The target is an SH3 domain-containing protein from Streptomyces: MGMRQMKRKAGAVLVATALLTGVSGFAAASSAQAAEAATCWGTNVTNNSSLETTMKGTYNLKVGVGTVCGNVRSVSTGSTFYVWCGAINPDSGVLWFLGRVKGDPTSKIGYMSSDNLNYVSGTWSYC

The starting binder is a nanobody (VHH) of 113 residues: DVQLVESGGGLVQPGGSLRLSCAASESISPINVIAWYRQGPGEQRELVAVISDQGETRYADSVKGRFTISRDNAKNMVYLLMSNLRPEDTAVYYCNRNGKKPWGQGTQVTVSS

A model of the two together, with the target as the first chain:
Amino acid sequence: MGMRQMKRKAGAVLVATALLTGVSGFAAASSAQAAEAATCWGTNVTNNSSLETTMKGTYNLKVGVGTVCGNVRSVSTGSTFYVWCGAINPDSGVLWFLGRVKGDPTSKIGYMSSDNLNYVSGTWSYC
Amino acid sequence: DVQLVESGGGLVQPGGSLRLSCAASESISPINVIAWYRQGPGEQRELVAVISDQGETRYADSVKGRFTISRDNAKNMVYLLMSNLRPEDTAVYYCNRNGKKPWGQGTQVTVSS
């Protein structure tokens, strides 16, 4: 019989709690449960960046900020990814970008981990 | 790859101030963030503050208004200025690129009377 240790994490979620302007509306109640379960985080949709990147390998474009999120589509190595804005996953601390793939006839936007990208040019700002 | 080394920790009284330093071995990619994390005794590591290559900052609610993250790109340095320190700020503080392993040794901050 072990006592469950309380985690001090709800107040440390910068993306979930500090994103009042131009950011997703993560509820404070969701922070009470986020550390115990993988959460697919969202953001507001904004295009405030000029960042251009390319894919380091073949990875899925995601519907939200996190590997646990559903997939939009697979994106091949070398594809250009145009970044609209960036967000920190509050569970992992990993930087993700919302954007679109150059030449995709569907023009779908989605999220890509910055770890999957090579820098080409431009700058980015938070969502 | 880039190495990040934390320094500047120590013992400070409640209400005091301390500046932590994070030295990078080389320039950080424009698509990386540098962040300060902390881990208290028996706790999980938590994000404290983040700064982008363009200087945009974000803070945990528990430190907002008291802590300031900044950077000096010419020196490859990132700083955490901690003001109005409280006992609950006691932790090992880490700086890290994009939340990626491996983590450095960290620097201990102890806030005690």
């Amino acid at each position: 019989m072990g006592m469950r240790q309380m985690k001090r994490k709800a107040g440390a979620v910068l993306v979930a709690t500090a994103l009042l302007t131009g950011v997703s509306g993560f509820a404070a109640a969701s922070s009470a449960q986020a550390a115990e379960a993988a959460t697919c985080w969202g953001t507001n949709v904004t295009n405030n960046s000029s960042l251009e990147t390319t894919m380091k390998g073949t990875y899925n474009l995601k519907v939200g900020v996190g590997t646990v999120c559903g997939n939009v589509r697979s994106v091949s190595t070398g594809s250009t990814f145009y970044v609209w804005c960036g967000a920190i996953n509050p569970d992992s601390g990993v930087l993700w970008f919302l954007g679109r793939v150059k030449g995709d006839p569907t023009s779908k936007i989605g999220y890509m981990s910055s770890d999957n990208l090579n820098y080409v040019s431009g700058t980015w700002s938070y969502c | 790859d880039v190495q990040l080394v934390e320094s500047g920790g120590g013992l400070v009284q409640p209400g005091g101030s301390l500046r932590l330093s994070c030295a990078a071995s080389e320039s950080i990619s424009p698509i990386n963030v540098i962040a300060w994390y902390r881990q208290g005794p028996g706790e999980q590591r938590e994000l404290v503050a983040v700064i982008s290559d363009q200087g945009e900052t974000r803070y945990a609610d528990s430190v907002k208004g008291r802590f300031t993250i900044s950077r000096d790109n010419a020196k490859n340095m990132v700083y955490l200025l901690m003001s109005n320190l409280r006992p609950e700020d006691t932790a090992v503080y880490y700086c890290n690129r994009n939340g990626k392993k491996p983590w450095g040794q960290g620097t201990q901050v102890t806030v005690s009377s």

Numbering runs sequentially along each chain and follows no antibody scheme. The structures and effects described here come from a structural model: they are plausible predictions, unverified by experiment.

The site is a largely hydrophobic patch of strands beside the target's C-terminal loop. From the binder's CDR1, I31 sits among target L51, F97, L117 and Y119, while V33 meets target I88, L95 and W124. Binder P30 rests on target Y119 and hydrogen-bonds through its backbone to W124.

In CDR2, V50 touches target I88, and S52, Q54, E56 and R58 line the target loop from T123 to Y126. In CDR3, N98 hydrogen-bonds to target S114 and K100 lies against target D115. Each candidate is made from, and compared with, the best design so far, called the reference.

## Candidate 1: V50L/Q54N

The predicted effect of V50L/Q54N, both in CDR2, is negative. Leucine keeps the contact with target I88, while the shorter asparagine leaves target T123 to bond with the backbone of W124. The binder shifts, and its E56 loses hydrogen bonds to target S125 and the Y126 backbone. Even conservative substitutions can disturb a neighbor, though either could be responsible here.

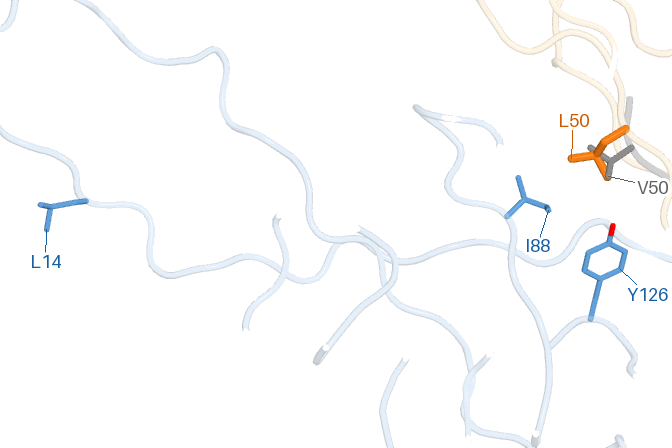
V50L near target L14, I88 and Y126, with the old side chain in gray, the new one in orange and target residues in blue. Each close-up shows one of several predicted models, with close polar atoms joined by dashes; the text goes by what most predictions agree on, which may be fewer bonds.

## Candidate 2: S29D

S29D in CDR1 is computed to be unfavorable. The serine only grazes target Y119, and the aspartate finds no lasting partner. The binder settles differently: its Y37, L47 and N98 gain contacts with target S92, G93 and D115, respectively, while its E56 lets go of target S125 and the Y126 backbone. The cost therefore seems indirect, arising from the altered fit.

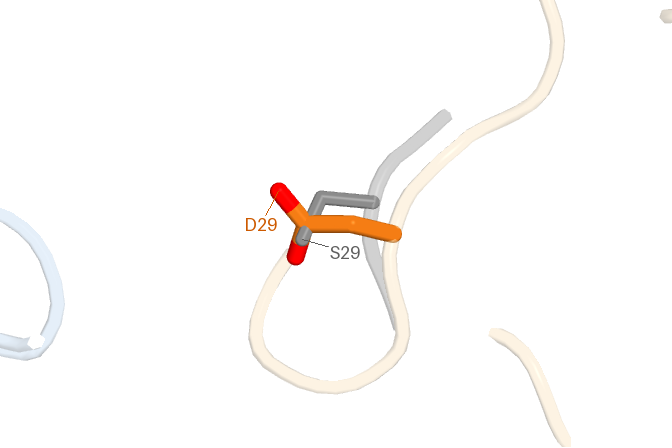
S29D, with the old binder laid onto the new pose and no target residue close enough to draw.

## Candidate 3: S52V/T57L

The CDR2 pair S52V/T57L is predicted to destabilize the complex severely. Valine lies against target W124 as serine does, and position 57 trades a faint contact with target Y126 for one with M1. As the binder moves, its P30 and E56 lose their hydrogen bonds to target W124 and the Y126 backbone. Extra bulk may displace the binder from this loop, but neither substitution is tested alone.

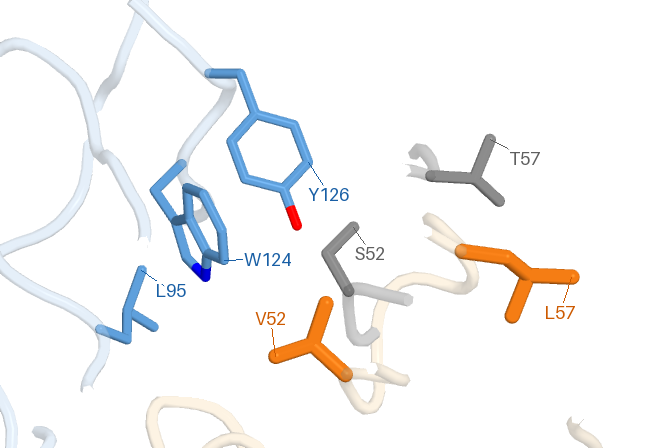
S52V/T57L with target L95, W124 and Y126.

## Candidate 4: I31L/S52I

With I31L/S52I, predicted affinity decreases. Leucine at 31 retains the hydrophobic partners of isoleucine and adds target N118, while isoleucine at 52 reaches target Y126 as well as W124. The pose changes, however, and binder E56 no longer rests against target S125. Touching more residues need not mean fitting better, and the shape of either side chain may be the problem.

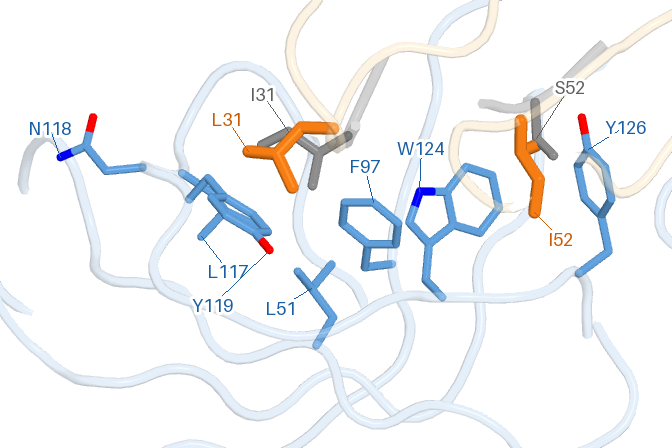
I31L/S52I among target L51, F97, L117, N118, Y119, W124 and Y126.

## Candidate 5: S29F/E56Q

S29F/E56Q is predicted to be highly damaging. The phenylalanine gives up serine's light touch on target Y119 and gains no stable contact. Glutamine, the neutral counterpart of glutamate, still bonds to target S125 and touches Y126, but its backbone partner changes from Y126 to W124.

In the shifted complex, binder P30 loses its bond to target W124, and binder I31 loses target L117. This loosening of CDR1 may outweigh the new hydrogen bonds made by binder D53 and N98.

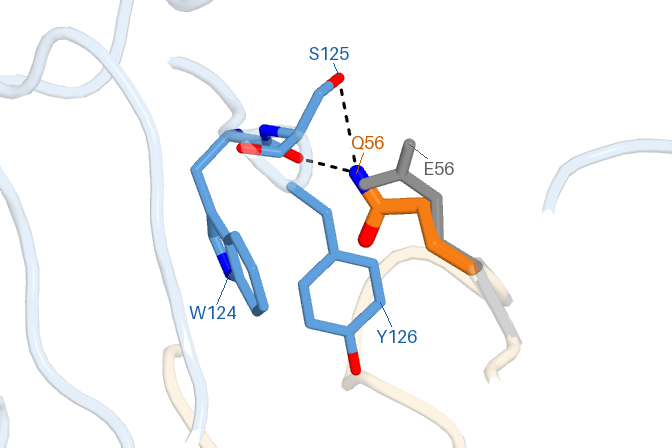
E56Q beside target W124, S125 and Y126, with the old binder laid onto the new pose.

## Candidate 6: P30L/K100N

For P30L/K100N, the predicted effect is strongly negative. In the reference, proline lies on target Y119 and lysine sits against the acidic target D115. The candidate cannot be placed reliably, so its contacts are unknown. Losing proline's restraint on CDR1, or the positive charge in CDR3, could explain the result.

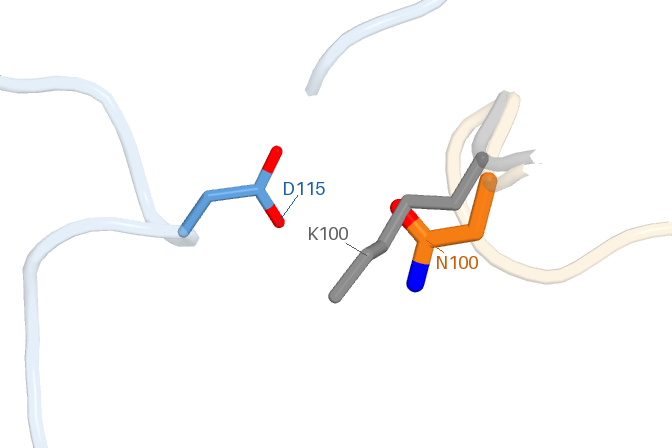
K100N near target D115, with the variant laid onto the earlier design's pose.

## Candidate 7: V33D/T57I

V33D/T57I is computed to be very unfavorable. Binder V33 normally nestles against target I88, L95 and W124, whereas T57 only brushes target Y126. No dependable structure emerges for the new complex. Burying a carboxylate among nonpolar groups is usually costly, which makes V33D a reasonable suspect, although T57I may contribute too.

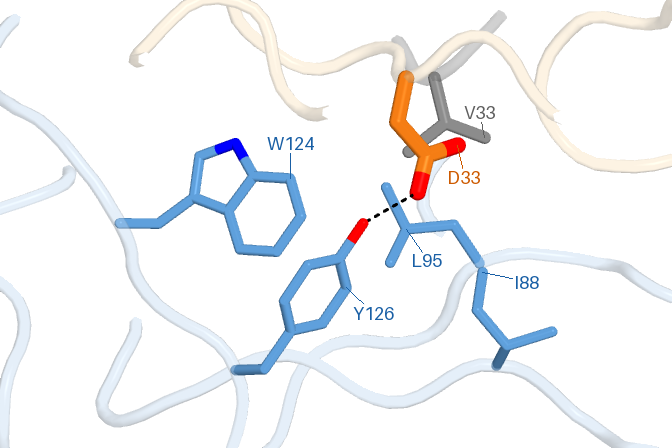
V33D with target I88, L95, W124 and Y126.

## Candidate 8: Q54R/R58K

Q54R/R58K in CDR2 is predicted to stabilize the complex, and this candidate becomes the reference. Arginine at 54 keeps the contact with target T123 and adds hydrogen bonds to S125 and the backbone of W124, as suits a long side chain rich in donors. Lysine at 58 lies against target Y126, like the arginine it replaces.

The two substitutions share the credit. The pose also shifts and binder E56 loses its bond to the target Y126 backbone, so that loss alone is unlikely to explain the earlier setbacks.

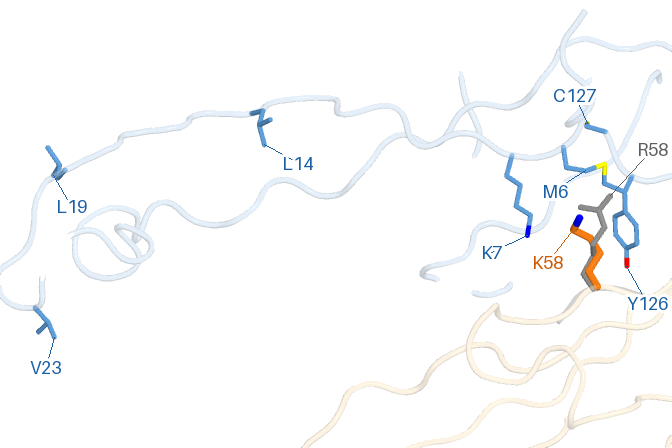
R58K with target residues including M6, K7, Y126 and C127.

## Candidate 9: S29F/V33R

Predicted affinity decreases sharply with S29F/V33R in CDR1. Binder S29 has no regular partner in the reference, while V33 occupies the patch formed by target I88, L95 and W124. The new binding mode is too uncertain to interpret. Both charges have now fared badly at 33, suggesting a need for a compact nonpolar residue, but S29F also appears in the poorly performing candidate 5.

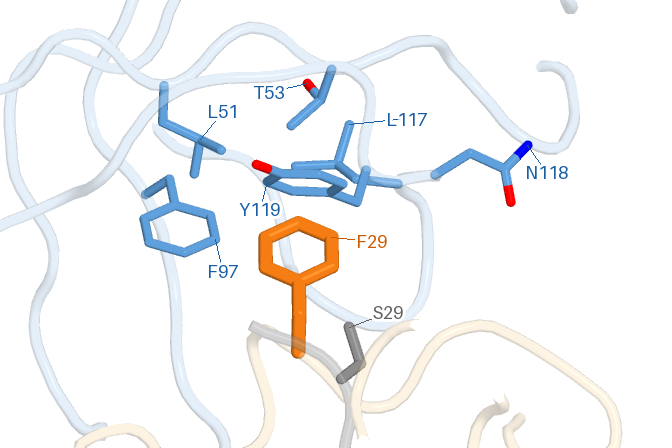
S29F with target L51, T53, F97, L117, N118 and Y119.

## Candidate 10: T57A

T57A in CDR2 is predicted to be advantageous and is carried forward with Q54R/R58K. Alanine, like threonine, only skims target Y126. Elsewhere, binder Y37 and G99 lose contact with target G93, and binder L47 with target I88, so the contacts do not explain the gain. A small residue may suit the binder's loop here, which would agree with the poor results of the pairs containing T57L and T57I.

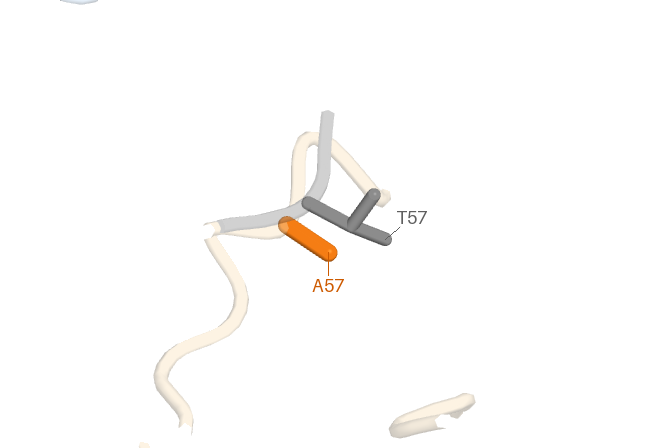
T57A, with no target residue near enough to be drawn.

## Candidate 11: I51V/R54Q

The CDR2 substitutions I51V/R54Q are computed to be about neutral, and the reference stays. Position 51 remains at the fringe of target Y126. Restoring glutamine at 54 preserves the contact with target T123 but removes the bonds to W124 and S125, and the pose shifts. Those bonds may be worth little, as is common where water competes for them, unless I51V offsets their loss.

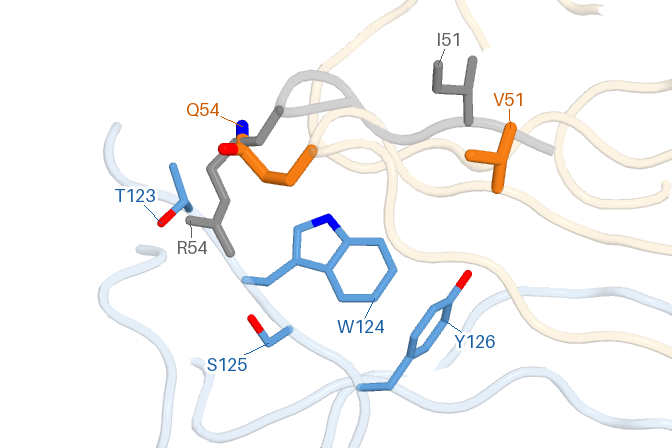
I51V/R54Q alongside target T123, W124, S125 and Y126.

## Candidate 12: Y59W/N98W

Y59W/N98W is predicted to destabilize the complex greatly. In the reference, Y59 in CDR2 shares a backbone hydrogen bond with target M3, and N98 in CDR3 bonds to target S114. The model offers no trustworthy placement for the candidate. Tryptophan may be too large for the polar site at 98, though an effect at 59 cannot be excluded.

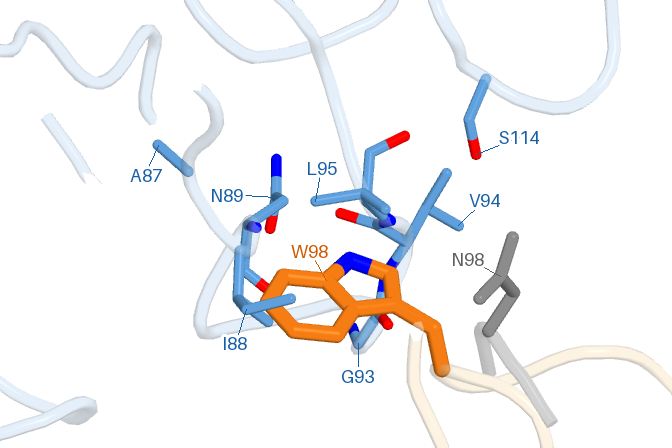
N98W near target residues including I88, G93, L95 and S114, with the variant laid onto the earlier design's pose.

## Candidate 13: I31V

On its own, I31V in CDR1 has a negative predicted effect. Valine still meets target L51, F97 and Y119 but, being one carbon smaller, no longer reaches L117. A new hydrogen bond from its backbone to target S114 does not make up the difference. Together with candidate 4, this suggests that the hydrophobic pocket prefers the size, and perhaps the branching, of isoleucine.

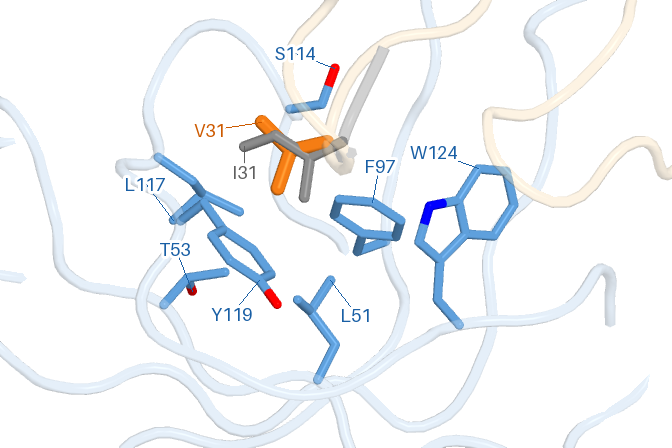
I31V among target residues including L51, F97, S114, L117 and Y119.

## Candidate 14: E56Q/K58R

E56Q/K58R in CDR2 is predicted to be tolerated, with no gain, and is not retained. Glutamine keeps both the packing and the main-chain hydrogen bond with target Y126, and adds contact with S125 and a bond to the W124 backbone. Either basic residue at 58 leans on target Y126. The negative charge at 56 thus appears dispensable in this setting, which casts further suspicion on S29F in candidate 5.

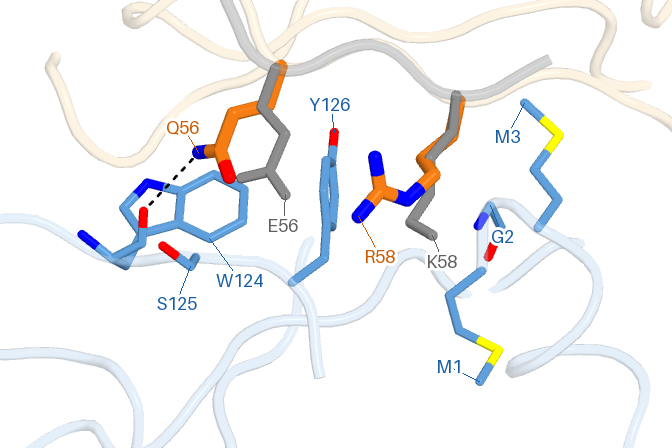
E56Q/K58R with target M1, G2, M3, W124, S125 and Y126.

## Candidate 15: D53V/R54Q

Predicted affinity increases with D53V/R54Q in CDR2, making this the new reference. Aspartate at 53 has only a glancing contact with target W124, and valine has no persistent one. Glutamine at 54 again keeps target T123 while giving up arginine's hydrogen bonds. In CDR3, binder G99 regains its backbone bond with target G93.

Since R54Q is also part of the neutral candidate 11, D53V is the likelier contributor, though it is never isolated. Removing a charge beside the hydrophobic patch might help, but the direct contacts offer no explanation.

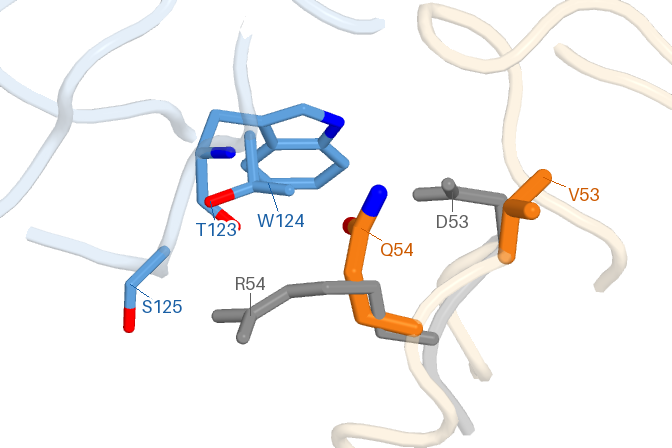
D53V/R54Q beside target T123, W124 and S125.

## Candidate 16: K58L

K58L in CDR2 leaves predicted affinity essentially unchanged, so the reference keeps its lysine. That lysine bonds to the backbone of target G2 and lies against M3 and Y126, whereas leucine retains only Y126. Arginine, lysine and leucine all offer an aliphatic surface to this aromatic ring, which may matter more than charge or contact with the target's N-terminus.

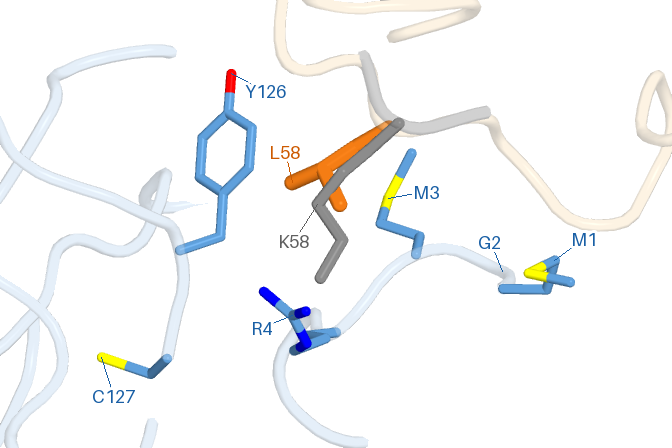
K58L with target M1, G2, M3, R4, Y126 and C127.

## The resulting design

The best design overall is candidate 15: DVQLVESGGGLVQPGGSLRLSCAASESISPINVIAWYRQGPGEQRELVAVISVQGEAKYADSVKGRFTISRDNAKNMVYLLMSNLRPEDTAVYYCNRNGKKPWGQGTQVTVSS

It differs from the start by D53V/T57A/R58K, position 54 having returned to glutamine. It is computed to be far more favorable than the starting nanobody, and its interface is modeled with confidence. The main CDR1 contacts largely persist, binder L47 and K58 touch target M3, and binder K100 forms a salt bridge with target D115.

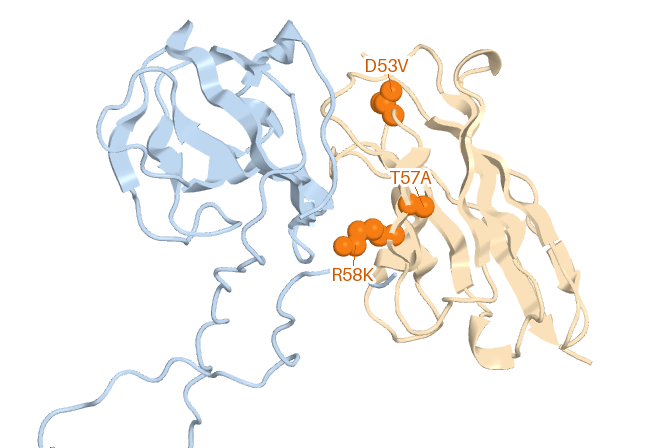
The whole final complex, with the target in pale blue, the binder in pale orange and the side chains that differ from the start as orange spheres.

## What this target wants from a binder

The predictions favor a closely fitting hydrophobic CDR1: proline at 30 on target Y119, isoleucine at 31 in the pocket of L51, F97, L117 and Y119, and valine at 33 against I88 and W124. The evidence is most direct at 31, where trimming the side chain alone is unfavorable.

Along the target's C-terminal loop, they favor a small serine at binder position 52, a hydrogen-bonding glutamate or glutamine at 56, and a side chain at 58 that can lie on target Y126. Position 54 accepts glutamine or arginine. Alanine is preferred at 57, and probably valine at 53, although neither makes much contact. In CDR3, the favored design keeps asparagine at 98 for target S114 and lysine at 100 for target D115.

The predictions argue against aspartate at binder position 29. With less certainty, because these substitutions come in pairs, they also discourage phenylalanine at 29, a charge at 33, added bulk at 50, 52, 57, 59 or 98, and replacing P30 and K100 together.